# Mutations in a minibinder against a Campylobacterales HNH domain-containing protein

Target sequence (possibly a single domain of the protein): MQNSKTFGTCITCQRYTALTKHHLTPKKRHKKKTKKKIDNLDALIMVCRKCHDGIHDLYDERTLAEQFNTLEKIYADEALQKHFAWVGKCKK

Starting binder: QSLEKKLYEEYEELKELYREVEEELKKSPSKLLKMIKRTIRALLDSIERIMKEMKDGKSDSADMKRRIKNHLTNVKTHRSILKRLLDKHKKKQ

Modelled complex:
């Protein structure tokens, strides 16, 4: 059975592989119909599982929401980039 | 508008973005710009792969059409994000 997995380019390690969603804006306030549109820029990126796991292994949810809520901040973090570079070398 | 035409349009927009990043890198080296460039290159490579599959006559299957649609979503999303990131970087310069 062909899985409904999304394949594409991981924005963090650049491998062409199966992707999952990473929500940069974890607050659920918009579920209550009071959300503000200014927080929707870069609200969702597509990353591979290894990159997604590394983001959550390196930093807890509070830190991610406060310090890594944009792709720019994720790209700028040396620990994350070291992980993403390692994933990119896996060739899988 | 056909899926193939949409894919070519995204490909052309990505190439323009790639050239823009290269121009910014000539002005000043940046780890951010290098990462953006690598990501755009990978997106371009993925589109080129699908375009080759389309030329080989595989574009007619329902599976191929689904793959193209999913890929277009990924490419459009990431191009938009990377363009905004590049523009933000240019304002800081």
């Amino acid at each position: 059975m062909q899985n409904s997995k999304t394949f594409g380019t991981c924005i963090t390690c650049q491998r062409y592989t199966a992707l999952t969603k990473h929500h940069l804006t974890p607050k659920k306030r918009h579920k209550k119909k009071t959300k503000k549109k200014i927080d929707n820029l870069d609200a969702l990126i597509m990353v591979c599982r290894k990159c997604h796991d590394g983001i959550h292994d390196l930093y807890d949810e509070r830190t991610l929401a406060e310090q890594f809520n944009t792709l720019e901040k994720i790209y700028a973090d040396e620990a994350l980039q070291k992980h993403f570079a390692w994933v990119g070398k896996c060739k899988k | 508008q056909s899926l193939e035409k949409k894919l070519y349009e995204e490909y052309e927009e990505l190439k323009e973005l790639y050239r823009e990043v290269e121009e910014e890198l000539k002005k000043s080296p940046s780890k951010l710009l290098k990462m953006i460039k690598r990501t755009i290159r990978a997106l371009l490579d993925s589109i080129e792969r699908i375009m080759k599959e389309m030329k080989d006559g595989k574009s007619d299957s329902a599976d191929m059409k689904r793959r193209i649609k999913n890929h277009l979503t990924n490419v459009k999303t990431h191009r938009s994000i990377l363009k905004r990131l590049l523009d933000k970087h240019k304002k800081k310069q």

Every structure here, and every gain, loss or lack of change in binding, is computed rather than measured.

## 1. Ile81→Trp

The first candidate carries Ile81→Trp, and its predicted affinity for the target worsens. Ile81, on binder helix 3, rests against target Leu71. Tryptophan keeps that contact and reaches target Leu24, while binder Leu82 picks up target Tyr75. The added contacts do not explain the loss, though the large ring may fit poorly. The starting binder remains the template, the best design so far and the basis for the next candidate.

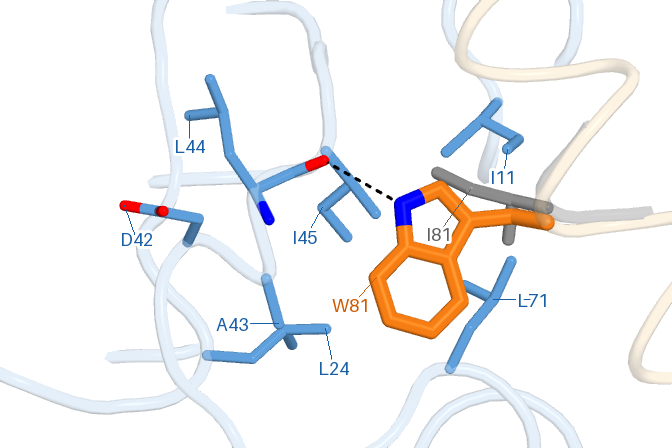
Binder Ile81→Trp near target Leu24 and Leu71, with the old side chain in gray, the new one in orange and target residues in blue. Here and below, any dashes link polar atoms that lie close in one sampled model; only those that persist from model to model count as bonds in the text.

## 2. Asp63→Ile/Leu85→Phe

Against the target, Asp63→Ile/Leu85→Phe makes for a worse predicted binder. Both positions lie on helix 3, and position 63 has no stable target contact in either form. Leu85 nestles among target Leu71, Glu72 and Tyr75, whereas phenylalanine loses Leu71. A flat ring may suit this patch less than a branched chain, but the two effects are not separated. Neither mutation is kept.

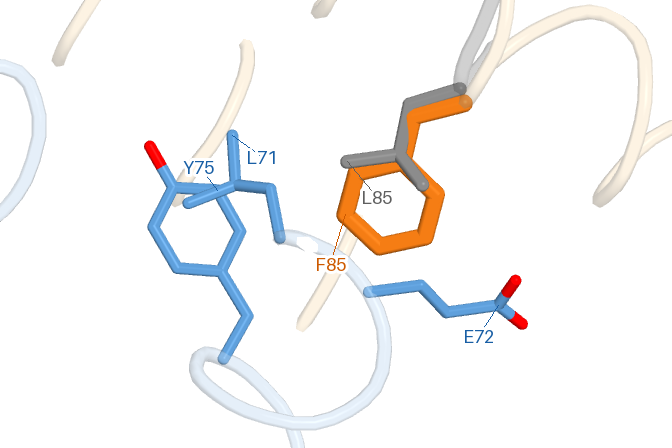
Binder Leu85→Phe beside target Leu71, Glu72 and Tyr75.

## 3. Met35→Phe/Asp63→Asn

Modelled binding after Met35→Phe/Asp63→Asn moves downward relative to the template. On binder helix 2, either residue at position 35 lies against target Tyr75, and position 63 still has no lasting partner. Nearby, binder Thr39 gains packing against target Gln14 but loses its hydrogen bond to Tyr75, a possible source of the decline. The template stays.

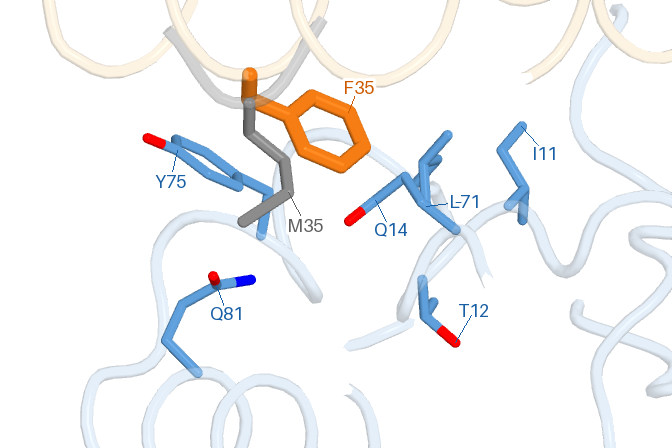
Binder Met35→Phe with target Ile11, Gln14 and Tyr75.

## 4. Arg38→Ala/Lys88→Arg

For Arg38→Ala/Lys88→Arg, binding is expected to stay about level with the template. Alanine at binder position 38 gives up most of arginine's contact with target Gln14. On helix 3, Arg88 loses lysine's packing against target Glu72, but keeps the salt bridge and adds one to target Asp39. The effects may cancel, or both may be small. The pair is not carried forward.

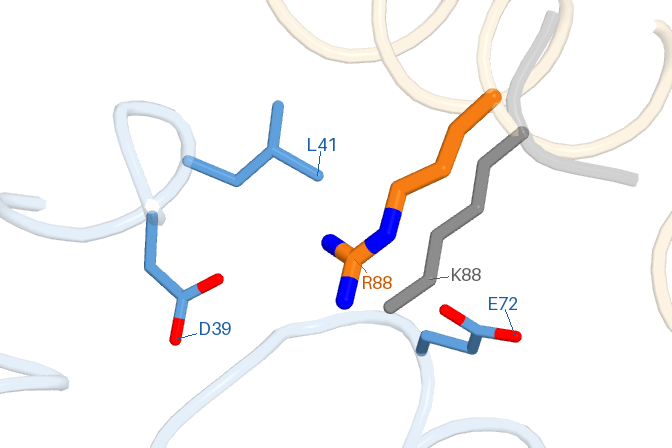
Binder Lys88→Arg near target Asp39, Leu41 and Glu72.

## 5. Leu43→Met

With Leu43→Met in place, predicted binding rises. This helix 2 residue sits against target Thr9 before and after, so no new partner accounts for the gain. Methionine is unbranched and more flexible than leucine, and may settle more comfortably against the threonine. This candidate becomes the template.

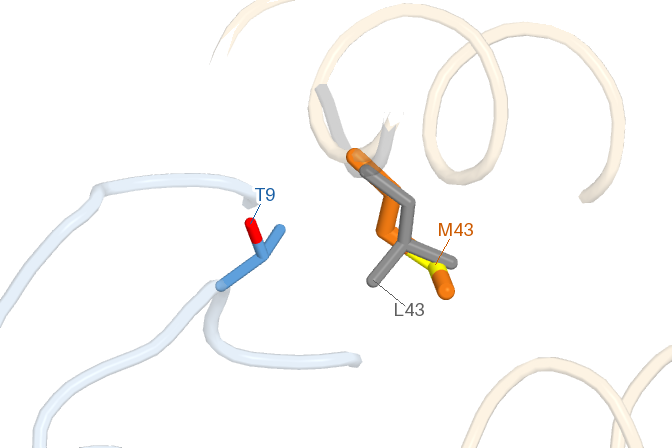
Binder Leu43→Met beside target Thr9.

## 6. Met43→Ala

Given Met43→Ala, the binder is predicted to bind the target worse. Methionine lies firmly against target Thr9, which alanine's methyl group only grazes. The position appears to need enough side-chain length to span the gap, and Met43 stays.

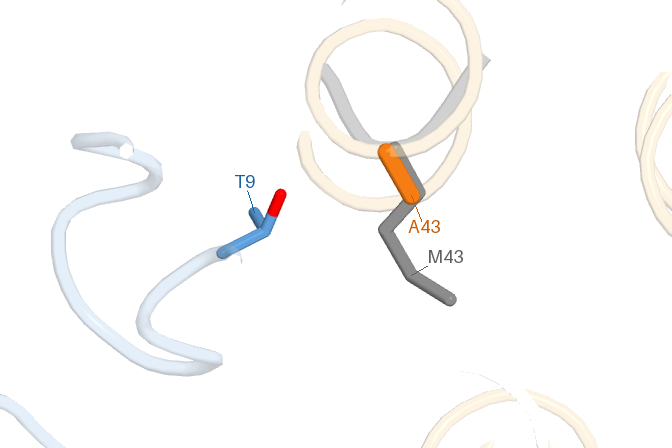
Binder Met43→Ala beside target Thr9.

## 7. Thr39→His

This candidate carries Thr39→His, and its predicted affinity worsens sharply. Thr39, on binder helix 2, touches target Ile11 and hydrogen-bonds to target Gln14 and Tyr75. Histidine keeps Ile11 and reaches target Thr9 and the backbone of target Cys10, but loses both original hydrogen bonds. Threonine's compact hydroxyl probably offers a geometry that the ring cannot reproduce. Thr39 is retained.

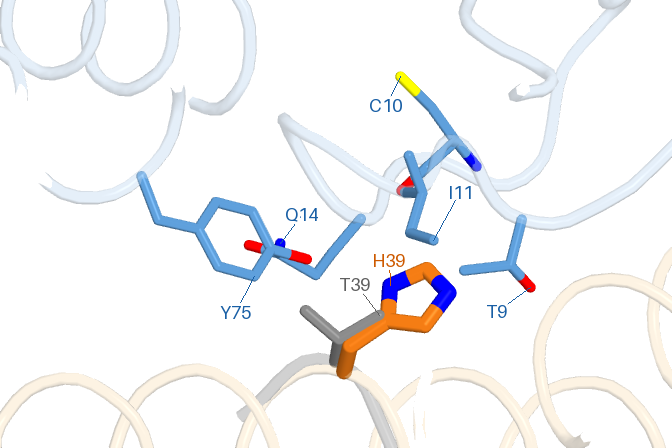
Binder Thr39→His among target Thr9, Cys10, Ile11, Gln14 and Tyr75.

## 8. His78→Tyr

His78→Tyr makes for a weaker binder in the prediction. Like histidine, tyrosine at this helix 3 position hydrogen-bonds to the target backbone at Thr9 and Met46 and presses against target Ile11 and Met46. The losses occur elsewhere: binder Ser46 leaves target Tyr16, and binder Leu82 leaves target Ile11. The longer side chain may shift how the binder sits. His78 stays.

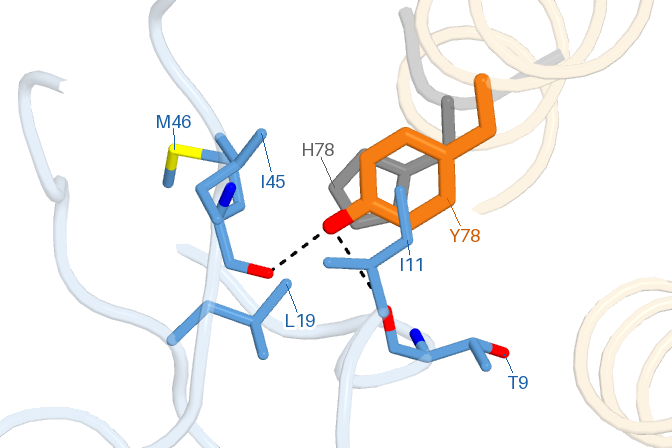
Binder His78→Tyr with target Thr9, Ile11 and Met46.

## 9. Lys31→Glu/Arg49→Ala

Computed binding after Lys31→Glu/Arg49→Ala moves neither clearly up nor down. On helix 2, the charge reversal at position 31 removes a salt bridge to target Glu78, and Ala49 gives up a glancing contact with target Tyr16. Neither interaction seems essential, as is often true of surface salt bridges that compete with water. The template is unchanged.

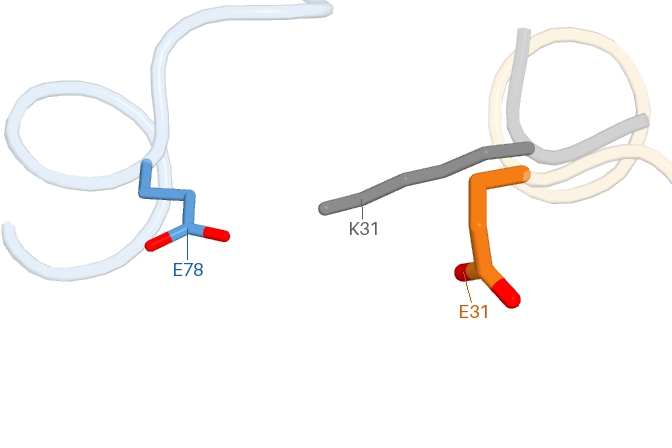
Binder Lys31→Glu near target Glu78.

## 10. Arg38→His/Ala42→Val

Once Arg38→His/Ala42→Val is introduced, binding is expected to drop far below the template's. Both helix 2 positions still meet target Gln14, and valine also reaches target Thr9. Binder Thr39 gains packing against Gln14 but loses its hydrogen bond to target Tyr75. Crowding around Gln14 is a plausible cause, though neither mutation can be blamed alone. Both are dropped.

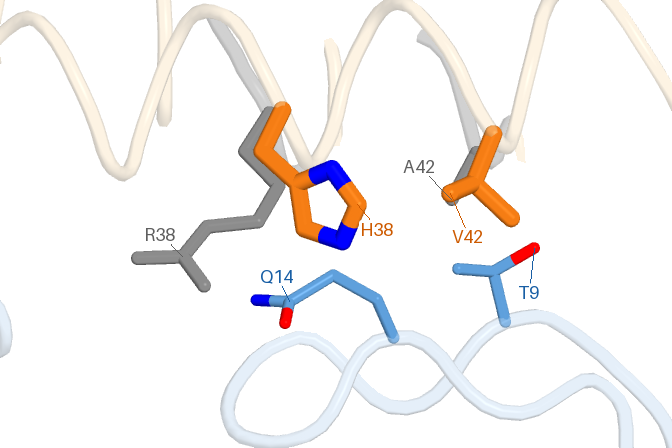
Binder Arg38→His/Ala42→Val beside target Thr9 and Gln14.

## 11. Leu82→Arg

With Leu82→Arg in place, predicted binding falls steeply. Leu82, on binder helix 3, makes a hydrophobic contact with target Ile11. The mutant has no reliably modelled binding arrangement, so its contacts cannot be described. Placing a long, charged side chain against a nonpolar surface is probably costly. The template keeps Leu82.

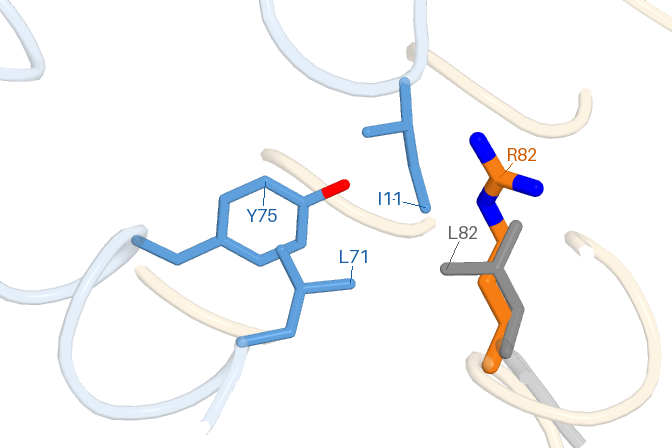
Binder Leu82→Arg with target Ile11, Leu71 and Tyr75.

## 12. Leu32→Phe/Lys92→Phe

If the binder is given Leu32→Phe/Lys92→Phe, it is expected to bind less well. On helix 2, Phe32 meets target Glu72 and Tyr75, just as leucine does. At the end of helix 3, Phe92 forfeits lysine's salt bridge to Glu72 and finds no stable replacement, although binder Lys88 gains packing against that glutamate. The lost charge pair or the bulk at position 32 could be responsible. Neither mutation is kept.

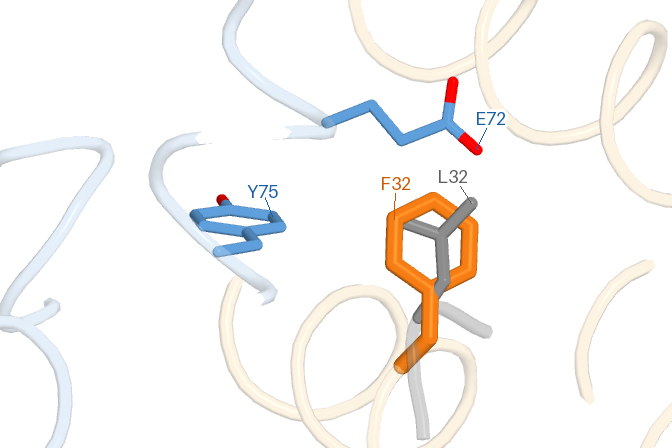
Binder Leu32→Phe beside target Glu72 and Tyr75.

## 13. Met35→Phe/Arg84→Lys

This candidate carries Met35→Phe/Arg84→Lys, and its computed affinity worsens. Lys84, on helix 3, preserves the salt bridge to target Asp42, and Phe35 stays against target Tyr75. As in candidate 3, binder Thr39 packs against target Gln14 and loses its hydrogen bond to Tyr75. The repetition casts suspicion on Phe35 without isolating it. The template stays.

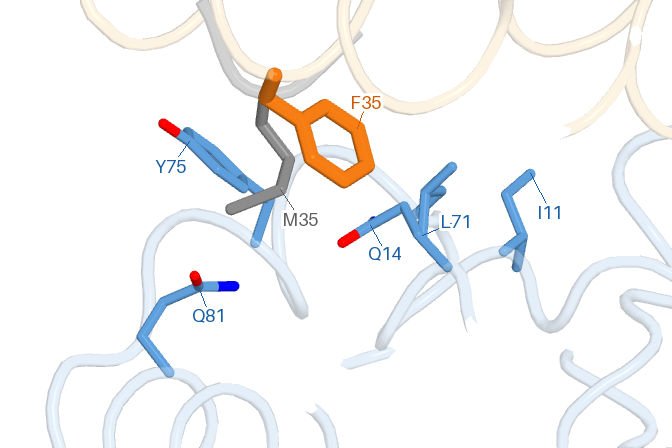
Binder Met35→Phe near target Gln14, Leu71 and Tyr75.

## 14. Ala42→Gly/Ile81→Val

Against the target, Ala42→Gly/Ile81→Val makes for a poorer modelled binder. Gly42 trades alanine's packing against target Gln14 for a backbone hydrogen bond to target Thr9. Ile81 leans on target Asp42 in this template, while the shorter valine only brushes target Ile11, Leu44, Ile45 and Leu71. Both mutations remove nonpolar surface, and glycine may also loosen helix 2, so either could contribute. Both are set aside.

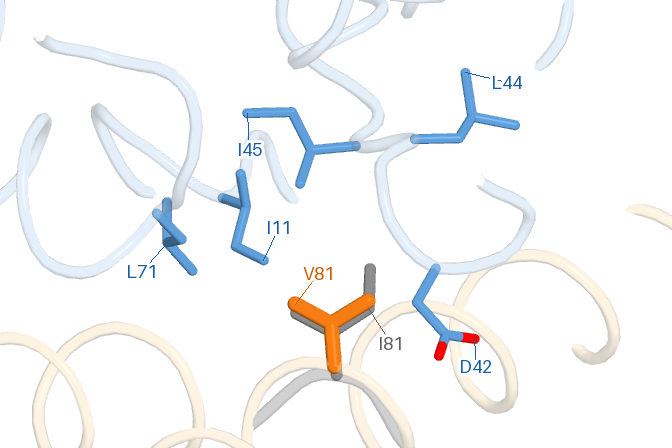
Binder Ile81→Val among target Ile11, Asp42, Leu44, Ile45 and Leu71.

## 15. Met35→Phe

Predicted binding after Met35→Phe alone moves downward. The ring keeps methionine's contact with target Tyr75 and adds target Leu71. Binder Lys31 gains a backbone hydrogen bond to Tyr75, and binder Lys88 packs against target Glu72. Yet binder Thr39 loses its bond to Tyr75, as in both earlier Phe35 candidates. The rigid ring seems to disrupt an interaction worth more than those it adds. Met35 is retained.

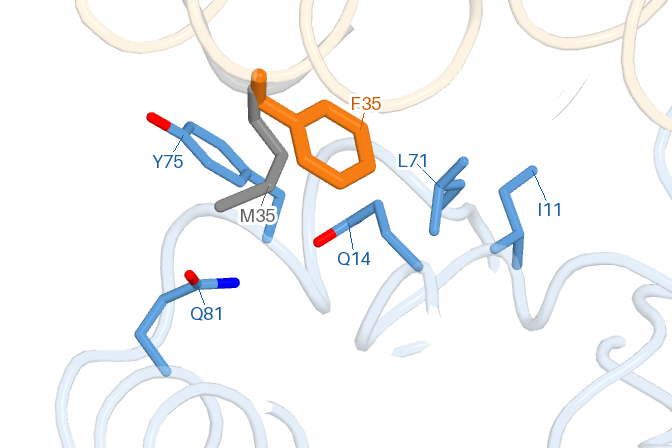
Binder Met35→Phe with target Ile11, Leu71 and Tyr75.

## 16. Ala42→Leu

For Ala42→Leu, binding is expected to decrease greatly relative to the template. Leucine meets target Gln14, as alanine does, but the hydrogen bond from binder Thr39 to target Tyr75 disappears again. Together with the Val42 candidate, this suggests that position 42 has little room beyond a methyl group. Ala42 stays.

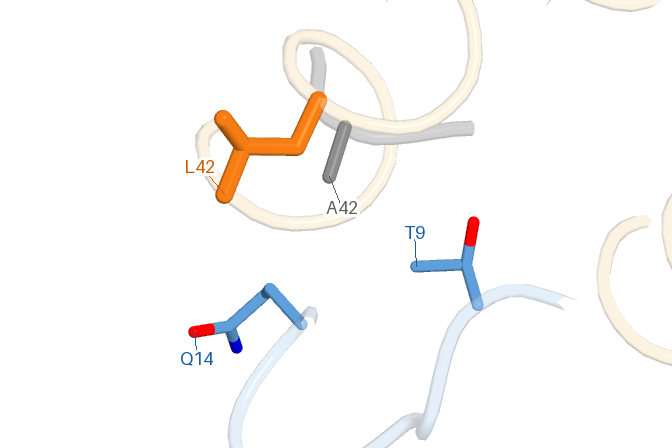
Binder Ala42→Leu beside target Thr9 and Gln14.

## 17. Leu32→Tyr/Ile81→Ser

With Leu32→Tyr/Ile81→Ser in place, modelled binding falls. Tyr32 keeps leucine's partners, target Glu72 and Tyr75. Where Ile81 rests on target Asp42, serine only skims it and target Leu41. Binder Asn74 gains contact with target Gly8, but binder His78 loses its hydrogen bond to the backbone of target Met46. A small polar residue at 81 may support helix 3 poorly, though Tyr32 could also contribute. The template is unchanged.

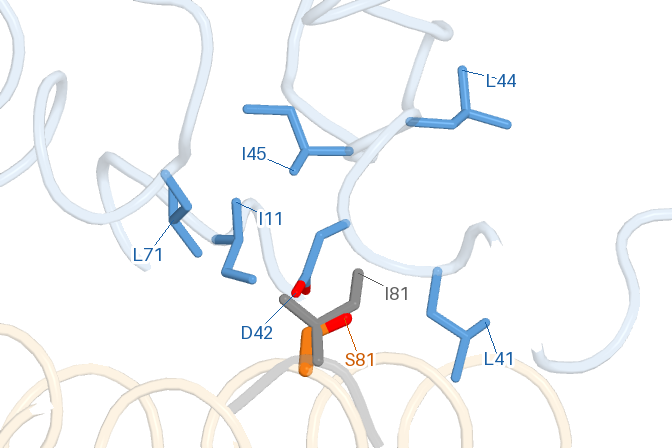
Binder Ile81→Ser near target Leu41, Asp42 and Leu71.

## 18. Asn70→Asp/His71→Gln

Given Asn70→Asp/His71→Gln, the binder is predicted to bind the target better. On helix 3, Asn70 hardly reaches target Lys5 and Thr6, whereas Asp70 sits against Thr6 and hydrogen-bonds to the backbone of target Phe7. Gln71 retains only a trace of histidine's contact with target Tyr16. A carboxylate is a good acceptor for a backbone NH, which may explain the gain, but neither mutation is tested alone. Both enter the template.

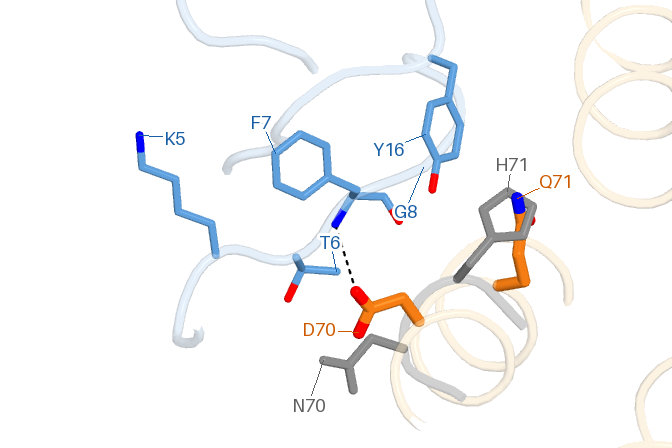
Binder Asn70→Asp/His71→Gln with target Lys5, Thr6, Phe7, Gly8 and Tyr16.

## 19. His78→Leu/Leu82→Glu

This candidate carries His78→Leu/Leu82→Glu, and its predicted affinity worsens. Leu78 still touches target Ile11, but loses histidine's packing and backbone hydrogen bond at target Met46. Glu82 exchanges leucine's contact with Ile11 for a hydrogen bond to target Tyr75. That bond apparently cannot offset the losses, and the cost of each mutation is unresolved. Neither is kept.

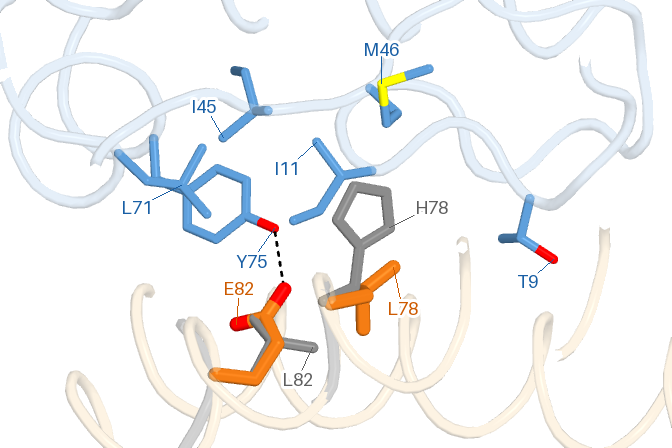
Binder His78→Leu/Leu82→Glu near target Ile11, Met46 and Tyr75.

## Final design

The best design is candidate 18, which carries Leu43→Met/Asn70→Asp/His71→Gln. It is predicted to bind better than the starting binder, and its interface is modelled with confidence.

Final sequence: QSLEKKLYEEYEELKELYREVEEELKKSPSKLLKMIKRTIRAMLDSIERIMKEMKDGKSDSADMKRRIKDQLTNVKTHRSILKRLLDKHKKKQ

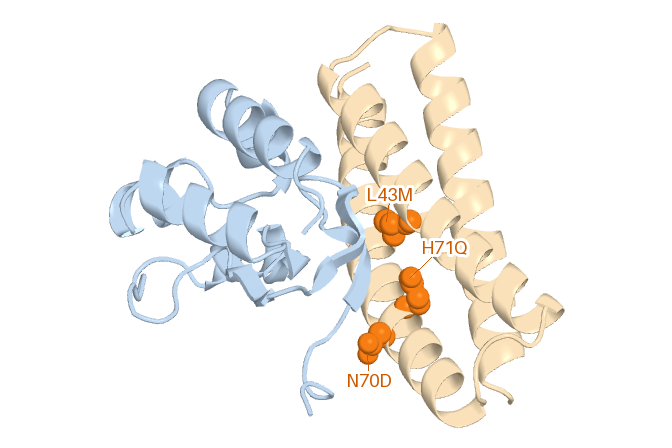
The whole final complex, with the target in pale blue, the binder in pale orange and the side chains that differ from the start as orange spheres.

## What the predictions favor

On binder helix 2, the predictions favor Thr39, which touches target Ile11 and hydrogen-bonds to target Gln14 and Tyr75. Every candidate that loses the Tyr75 bond is predicted to bind worse. The neighboring binder residues seem to protect that bond, with flexible methionine preferred at 35 and small alanine at 42. At 43, methionine outperforms leucine and alanine against target Thr9.

On helix 3, they favor polar side chains that bond to the target backbone: Asp70 (tested only alongside Gln71) to Phe7, Asn74 to Thr9, and His78 to Met46. Further along, the binder's aliphatic Ile81, Leu82 and Leu85 cover target Ile11, Leu71 and Tyr75. Positive residues at binder positions 84, 88 and 92 pair with target Asp42 and Glu72, although their individual value is not isolated.

The predictions weigh most heavily against histidine at binder position 39, extra bulk at 42 and arginine at 82. They also disfavor Phe35, Tyr78 and Trp81, even though these rings keep or add contacts of their own. This target appears to reward side chains that fit the available space and leave the neighboring hydrogen bonds and packing intact.